Substitutions in a minibinder against an OmpW family protein

The target is an OmpW family protein.

Target sequence: MKITQFTICALIGIASMSAYGQQNSVRAGLIDLTIHSDSPNLSTNGPTFLTPQPAGVTVGDATTLLLGYTRKLDEHFDIDVVLGLPPRHDVKGTGLLAPFGVIAQVKQAAPTVFLNYNFGAPQNKFRPFVGVGMNYTHFFDAQSTSSGQLSSGGPTKIELSDSFGWAAQVGASYKLGDRWSLVGSVATAKVKSDMTATTGSIERKTTIDFRPVVYTLGLAYGF

Starting binder sequence: MSEFSEEQLALALAMNYYEYRVYKAMVENGEIDKKEGEAQLEYMREYMAEVFVALVEKMKERLAQ

This is the structural model for those sequences.
């Protein structure tokens, strides 16, 4: 089952259960994903010394479009679904691979669901919030660059495994009018992926802990 | 390969040759199927030849200046 179809069906279902009083909102804006990745040096499907060491990777930042949906549960709690238009992340070489620069690129889709607690009263113009939830990250369109293929010794296939983990955020909303609000947040999530780079018969592997810090700013419409 | 620097080509060649020698030893020791291993070794030799030619071309350009 495609994650996009499930997410769309869930959002349609929640919206159709709407009651008067603006229990639902959608928002659009920007996401700035900063990545503080940590990973071991690449290992192989042979002896550990097959790939000269130290040789590793680090994941670059990305900016993309924010889409969000929020359903109020009561005066303080809401369910908050956050999506980004799939951004492309550069994967840079480290150690002996550093002279090759960007050696791989990958896109990701990372739907995240939070349970938020909103401080203050619903009438307040400014409402800070905190939230905890879960993130699912699907990696796709992963590919080696020309310099990644040079360093690996030929055409190279890149794969990253899916990730499922906790998420947490803090943020605030600011009412601009009857139905409009400005919403900003800072979030993190546990995102880990096993990356495999295959060149001919040689597999090079690592496990990437992404350690993301995600900033969002969006314009929300209540209904 | 003309987009790569002399340093990138030299480093790639050195890394590729090191891996070739290790992989060759694995084939000779029976750790890798001989037919599969020989095909991979030939591929690695052909790729390294390509890198070597590109490196030589870069060195000639630098030395001609």
């Amino acid at each position: 089952m495609k994650i996009t179809q499930f997410t769309i069906c869930a959002l349609i279902g929640i919206a159709s259960m709407s009651a008067y009083g603006q229990q639902n909102s959608v928002r659009a804006g920007l996401i700035d994903l900063t990545i503080h990745s940590d990973s071991p040096n690449l290992s192989t499907n042979g002896p550990t010394f097959l790939t000269p060491q130290p040789a590793g990777v680090t994941v670059g930042d990305a900016t993309t479009l924010l889409l969000g949906y929020t359903r109020k549960l009561d005066e303080h709690f809401d369910i908050d679904v956050v999506l980004g238009l799939p951004p492309r992340h550069d994967v840079k070489g480290t150690g002996l691979l550093a002279p090759f620069g960007v050696i791989a690129q990958v896109k990701q889709a990372a739907p995240t669901v939070f349970l938020n607690y909103n401080f203050g009263a619903p009438q307040n113009k400014f409402r800070p919030f905190v939230g905890v939830g879960m993130n699912y990250t699907h990696f796709f369109d992963a590919q080696s660059t020309s310099s990644g293929q040079l360093s690996s010794g030929g055409p190279t296939k890149i794969e990253l495994s899916d990730s499922f983990g906790w998420a947490a955020q803090v943020g605030a909303s600011y009412k601009l009018g009857d139905r409009w609000s400005l919403v900003g947040s800072v979030a993190t999530a546990k995102v880990k992926s096993d990356m495999t780079a295959t060149t001919g018969s040689i597999e090079r592997k690592t496990t990437i802990d992404f350690r993301p810090v995600v900033y969002t700013l969006g314009l929300a419409y209540g209904f | 390969m003309s987009e790569f620097s002399e340093e990138q080509l030299a480093l790639a060649l050195a890394m590729n040759y090191y891996e070739y020698r290790v992989y060759k030893a694995m084939v000779e020791n029976g750790e890798i199927d001989k037919k599969e291993g020989e095909a991979q070794l030939e591929y690695m030799r052909e790729y390294m030849a390509e890198v070597f030619v590109a490196l030589v071309e870069k060195m000639k350009e630098r030395l001609a200046q």

All structures, and all judgments of whether a substitution strengthens, weakens or maintains binding, are computed rather than measured.

1. The first candidate is Met15Ala + Glu19Leu, in the binder's first helix. Both original residues touch target Pro52, and Glu19 also contacts target Leu50 and forms a salt bridge with target Arg204. The candidate ranks far worse and cannot be placed reliably on the target. Losing the charge pair, the methionine's packing or both may be responsible.

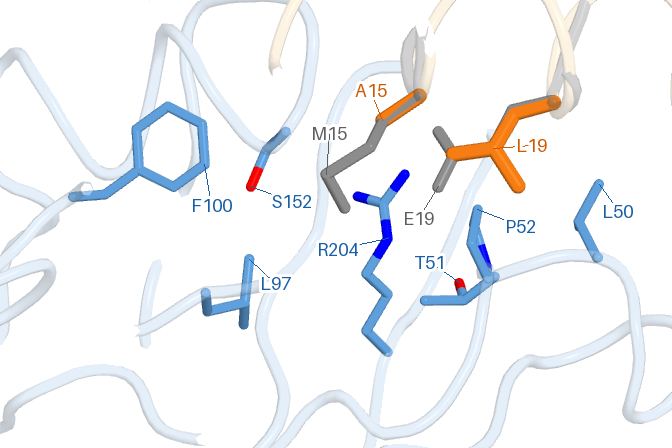
Met15Ala + Glu19Leu overlaid on the parent pose near target Leu50, Pro52 and Arg204, with old side chains gray, new ones orange and target residues blue. Throughout, dashed lines are the polar contacts of just the one model drawn; the text counts only contacts that most of the models share.

2. Tyr23Lys + Tyr47Arg replaces a first-helix tyrosine touching target Ile202 and a second-helix tyrosine lying against target Leu150, Gly153 and Gly154. Predicted binding is far weaker, with no dependable bound arrangement. Flexible, charged chains probably substitute poorly for rings on these uncharged surfaces.

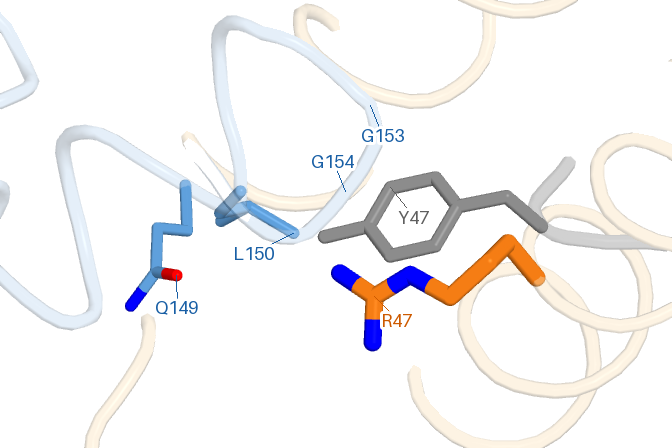
Tyr47Arg beside target Leu150, Gly153 and Gly154.

3. In Ala12Glu + Val22Leu, the original alanine sits against target Phe100 and Leu150, and the valine against target Phe49 and Leu50. The pair is expected to reduce affinity sharply. No clear binding mode emerges, perhaps because burying a carboxylate between hydrophobic residues is costly.

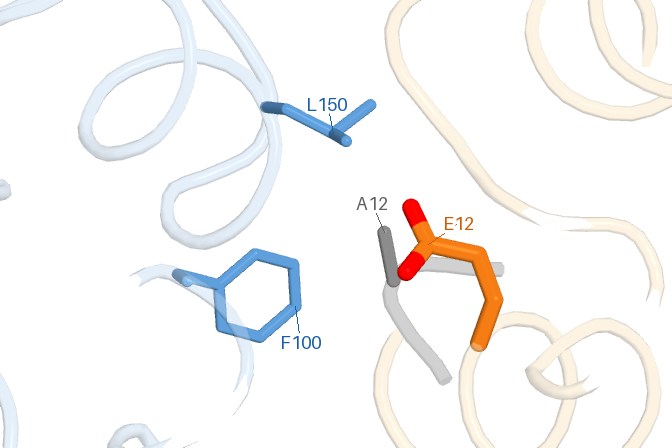
Ala12Glu overlaid on the parent pose near target Phe100 and Leu150.

4. Ala12Val changes only the alanine facing target Phe100 and Leu150. It ranks far worse, and the binder's placement is uncertain. Since valine is also nonpolar, the likely problem is its extra bulk or its branching, which suits helices less well.

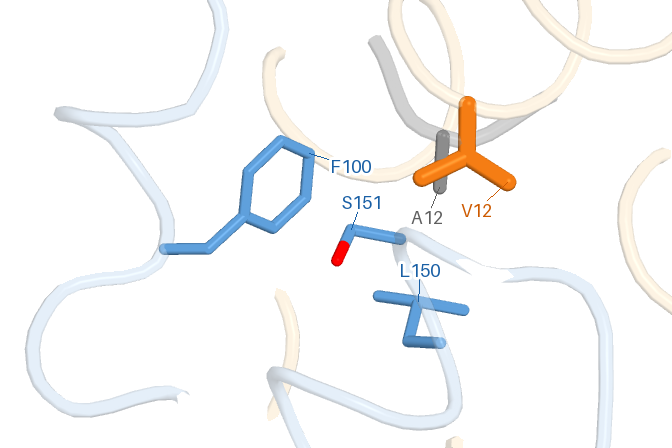
Ala12Val with target Phe100, Leu150 and Ser151.

5. Phe4Met + Gln8Asn alters a loop phenylalanine resting on target Ser146, Ser147 and Leu150, and a first-helix glutamine that touches target Phe100 and hydrogen-bonds to the target's Pro99 backbone. The candidate is predicted to bind far worse and lacks a reliable pose. The shorter amide may fail to reach the backbone, while methionine offers no flat ring.

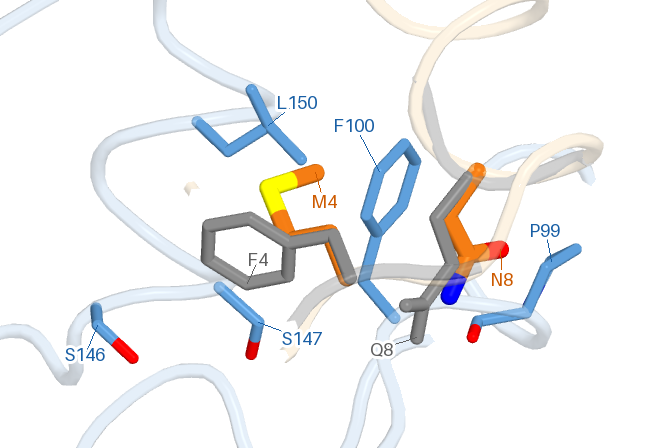
Phe4Met + Gln8Asn overlaid on the parent pose near target Pro99, Phe100, Ser146 and Leu150.

6. Glu19Lys + Val51Phe reverses the charge paired with target Arg204 and enlarges a second-helix residue touching target Leu150. Expected affinity falls steeply, and the complex is poorly defined. Repulsion from the arginine and crowding at the leucine are both plausible causes.

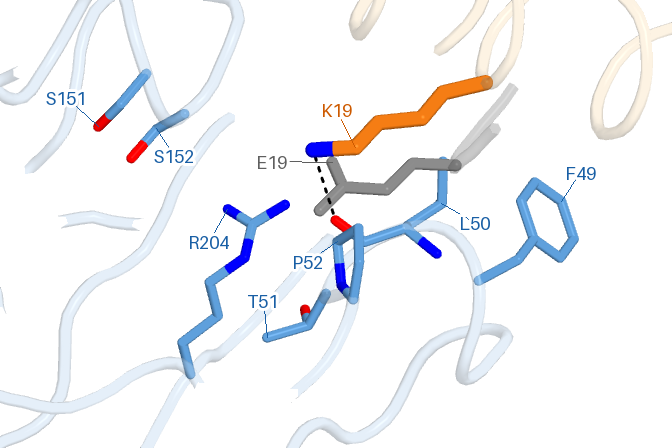
Glu19Lys near target Leu50, Pro52 and Arg204.

7. Phe4Ile + Ala12Ile changes two residues that share target Leu150 as a partner. It ranks far worse, leaving no trustworthy contacts to inspect. This fits the apparent intolerance of bulk at position 12, although the lost ring may contribute.

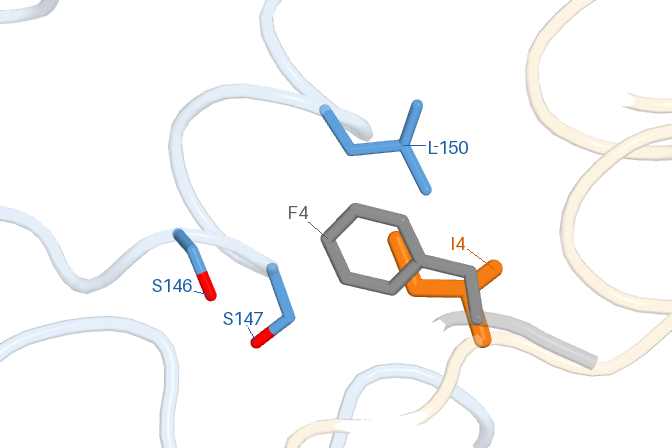
Phe4Ile overlaid on the parent pose near target Ser146, Ser147 and Leu150.

8. Phe4Tyr + Glu36Ser adds a hydroxyl to the ring on target Ser146, Ser147 and Leu150, and shortens a second-helix residue that grazes target Ser201. The candidate is predicted to bind more weakly. Binder Tyr4 retains the packing and adds hydrogen bonds to both neighboring target serines, while Ser36 makes no persistent contact. These contacts do not readily explain the decline.

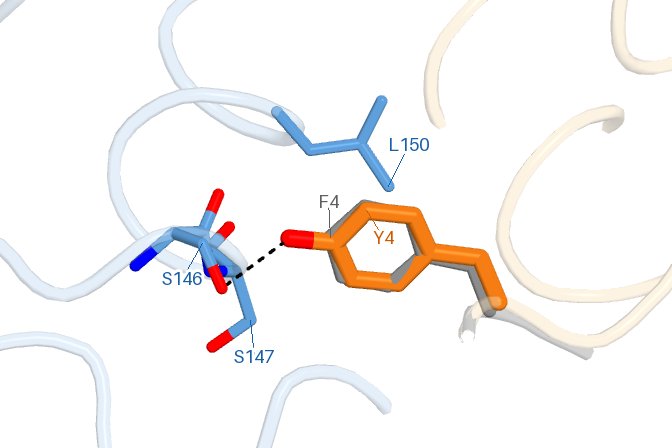
Phe4Tyr against target Ser146, Ser147 and Leu150.

9. Ala12Leu + Gln40Glu enlarges the alanine beside target Phe100 and Leu150 and replaces a second-helix amide hydrogen-bonded to the target's Ser201 backbone. It ranks far worse, without a convincing bound structure. Leucine probably crowds the site, and glutamate cannot donate a hydrogen bond as glutamine can.

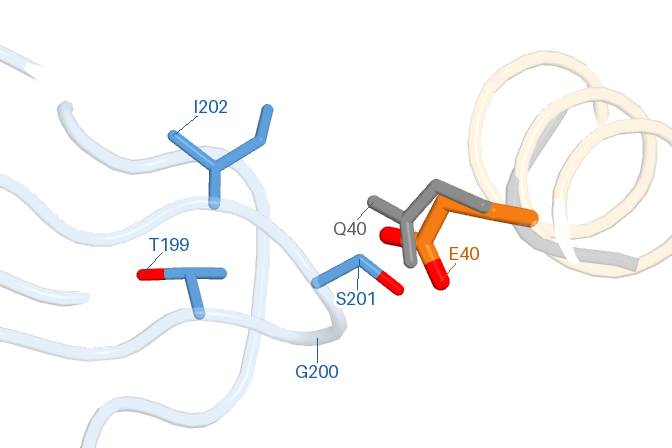
Gln40Glu overlaid on the parent pose near target Gly200, Ser201 and Ile202.

10. Tyr18Leu + Met26Leu alters the first helix. The tyrosine touches target Phe49, Leu50 and Pro52 and hydrogen-bonds to the Phe49 backbone, while the methionine touches target Pro47. The pair is expected to enhance affinity, and this candidate replaces the starting design as the parent sequence. Binder Leu18 keeps only the Pro52 contact, Leu26 stays on Pro47, and binder Tyr23 now reaches target Leu50. Better nonpolar packing may outweigh the lost hydrogen bond, but neither substitution can be credited alone.

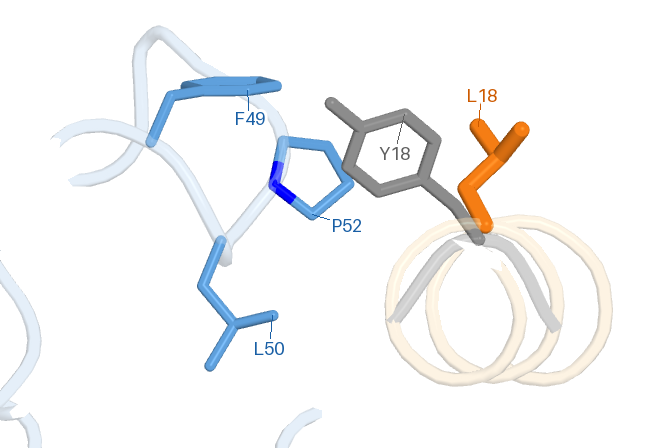
Tyr18Leu beside target Phe49, Leu50 and Pro52.

11. Phe4His + Tyr47Gln makes two sites more polar: the first faces target Ser146, Ser147 and Leu150, and the second target Gly153 and Gly154. The candidate ranks worse than the new parent sequence. Both sites keep their partners, and binder Glu3 gains a hydrogen bond to target Ser146, so the cost may lie in reduced hydrophobic burial.

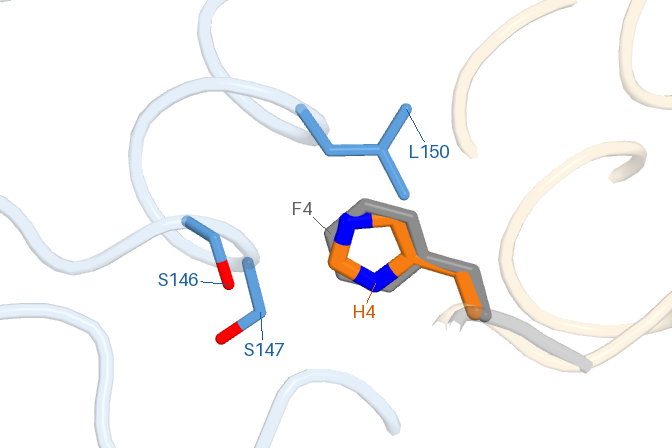
Phe4His with target Ser146, Ser147 and Leu150.

12. Asn16Gln lengthens a first-helix side chain that only brushes the target from Leu150 to Gly153. It is predicted to bind more tightly and is carried forward. Binder Gln16 hydrogen-bonds to the target's Leu150 backbone and rests against target Gly153, suggesting that one extra methylene brings the amide within reach.

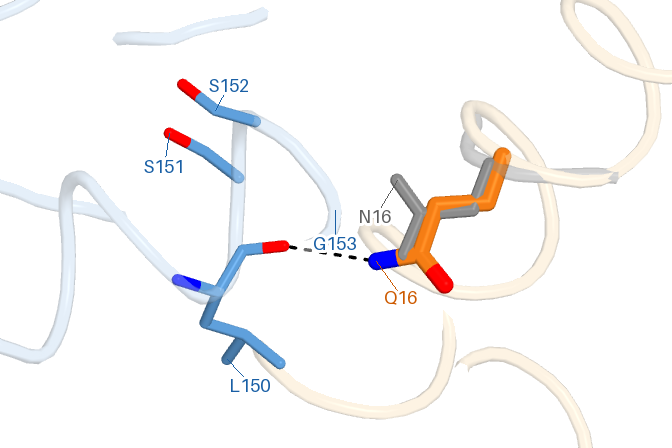
Asn16Gln alongside target Leu150, Ser151, Ser152 and Gly153.

13. Leu26Pro replaces a leucine late in the first helix, which touches target Thr48 in the current parent sequence. Predicted binding is much weaker, and the docking is unresolved. Proline lacks a backbone amide hydrogen and probably distorts the helix.

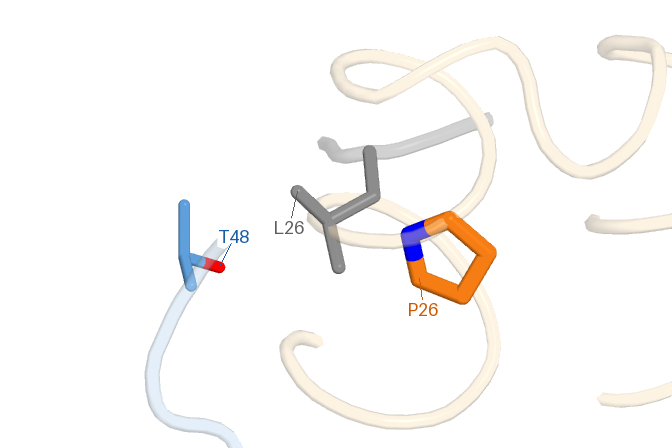
Leu26Pro overlaid on the parent pose near target Thr48.

14. Leu11Asp puts an acid in place of a first-helix leucine lying on target Pro99 and Phe100. The candidate ranks worse. The short, charged aspartate hardly reaches either residue, probably forfeiting their hydrophobic packing.

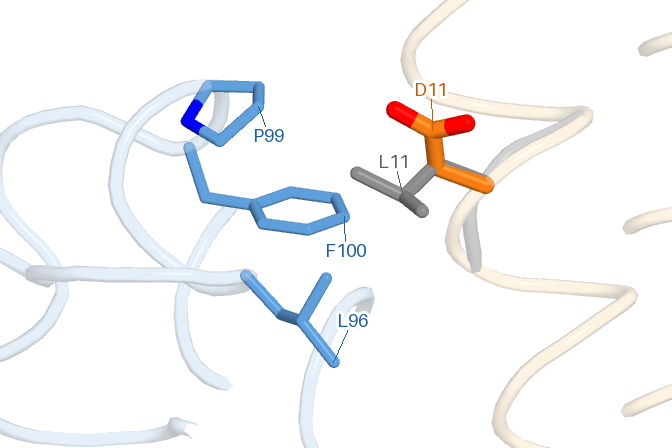
Leu11Asp near target Leu96, Pro99 and Phe100.

15. Leu11Phe places a ring at the same site on target Pro99 and Phe100. It is expected to reduce affinity greatly. The ring touches target Leu96 and Phe100 but leaves Pro99, and binder Glu3 gains a hydrogen bond to target Ser146. Leucine's shape may matter as well as its hydrophobicity, though the contacts do not explain why this loss exceeds aspartate's.

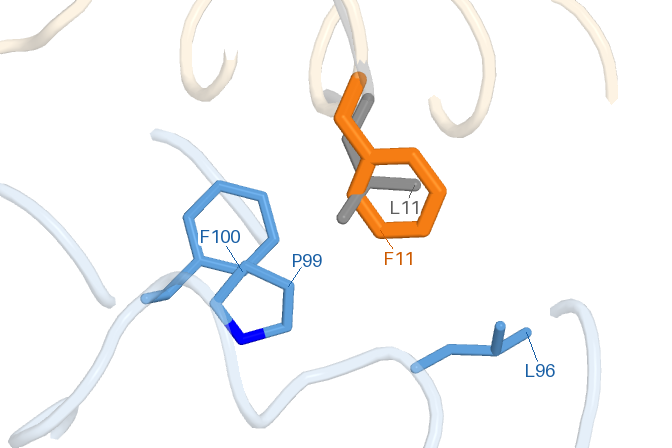
Leu11Phe near target Leu96, Pro99 and Phe100.

16. Phe4Lys + Leu26Lys introduces positive charges where phenylalanine meets target Ser146, Ser147 and Leu150 and leucine meets target Thr48. The candidate ranks far worse and has no well-defined position on the target. Lysine likely replaces the nonpolar packing poorly at one or both sites.

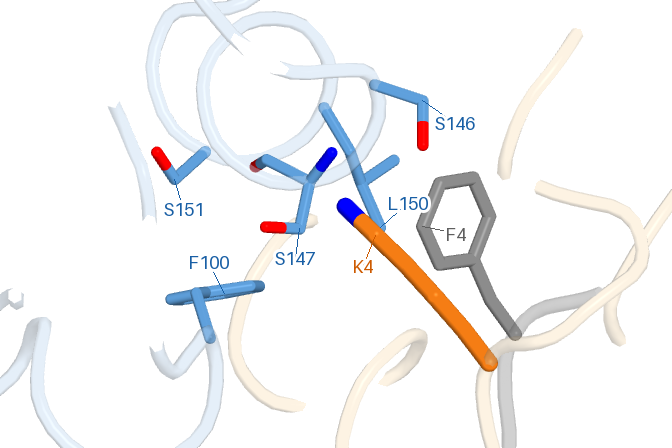
Phe4Lys overlaid on the parent pose near target Ser146, Ser147 and Leu150.

17. Leu18Tyr + Tyr43Phe restores tyrosine where leucine touches target Pro52, and removes the hydroxyl from a second-helix tyrosine hydrogen-bonded to the target's Gly153 backbone. The candidate is predicted to bind better, and both substitutions are kept. Binder Tyr18 touches only Pro52, while Phe43 settles against target Pro155, Thr199 and Gly200. Binder Gln40 and Tyr47 gain contacts with target Gly200 and Leu150, respectively. Losing the hydroxyl may free the ring to pack better, although neither substitution is tested alone.

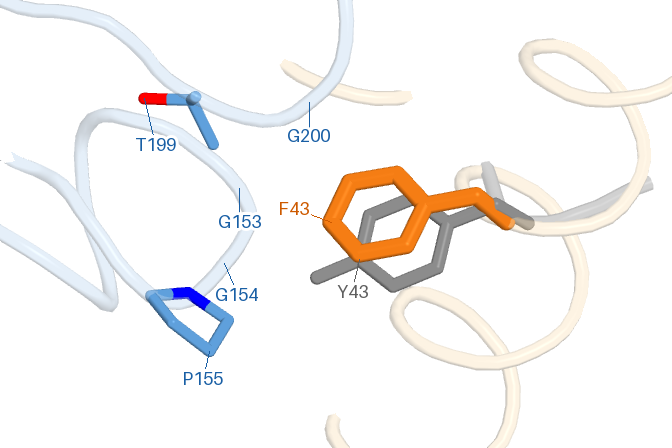
Tyr43Phe among target Gly153, Pro155, Thr199 and Gly200.

Candidate 17 is the best design and ranks far better than the start. Its net substitutions are Asn16Gln + Met26Leu + Tyr43Phe, and its interface is predicted with confidence.

Final binder sequence: MSEFSEEQLALALAMQYYEYRVYKALVENGEIDKKEGEAQLEFMREYMAEVFVALVEKMKERLAQ

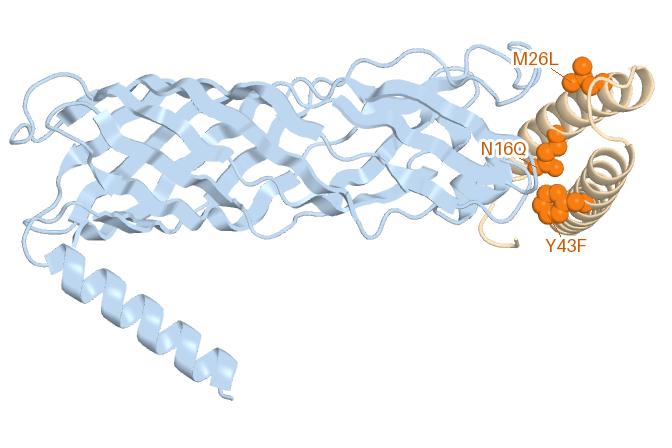
The final complex, with the target pale blue, the binder pale orange and side chains that differ from the start as orange spheres.

The predictions favor a largely nonpolar binder face around target Leu150, supplied by Phe4, Leu9, Ala12, Tyr47 and Val51. Single substitutions support a small residue at binder position 12 and leucine at position 11, both against target Phe100. Binder Met15, Tyr18, Val22, Tyr23 and Leu26 cover the target loop containing Pro47, Leu50 and Pro52, with leucine also accommodated at position 18. Binder Phe43 adds a ring against target Pro155, Thr199 and Gly200.

The favored polar residues are glutamines at binder positions 8, 16 and 40, which reach the target backbone at Pro99, Leu150 and Ser201, and Glu19 opposite target Arg204. Of these, only Gln16 is tested in isolation. The predictions disfavor bulk at binder position 12, aspartate or phenylalanine at 11, and proline at 26. Paired substitutions also argue, less directly, against replacing Phe4, removing the acid at 19 or exchanging the contacting tyrosines for charged residues.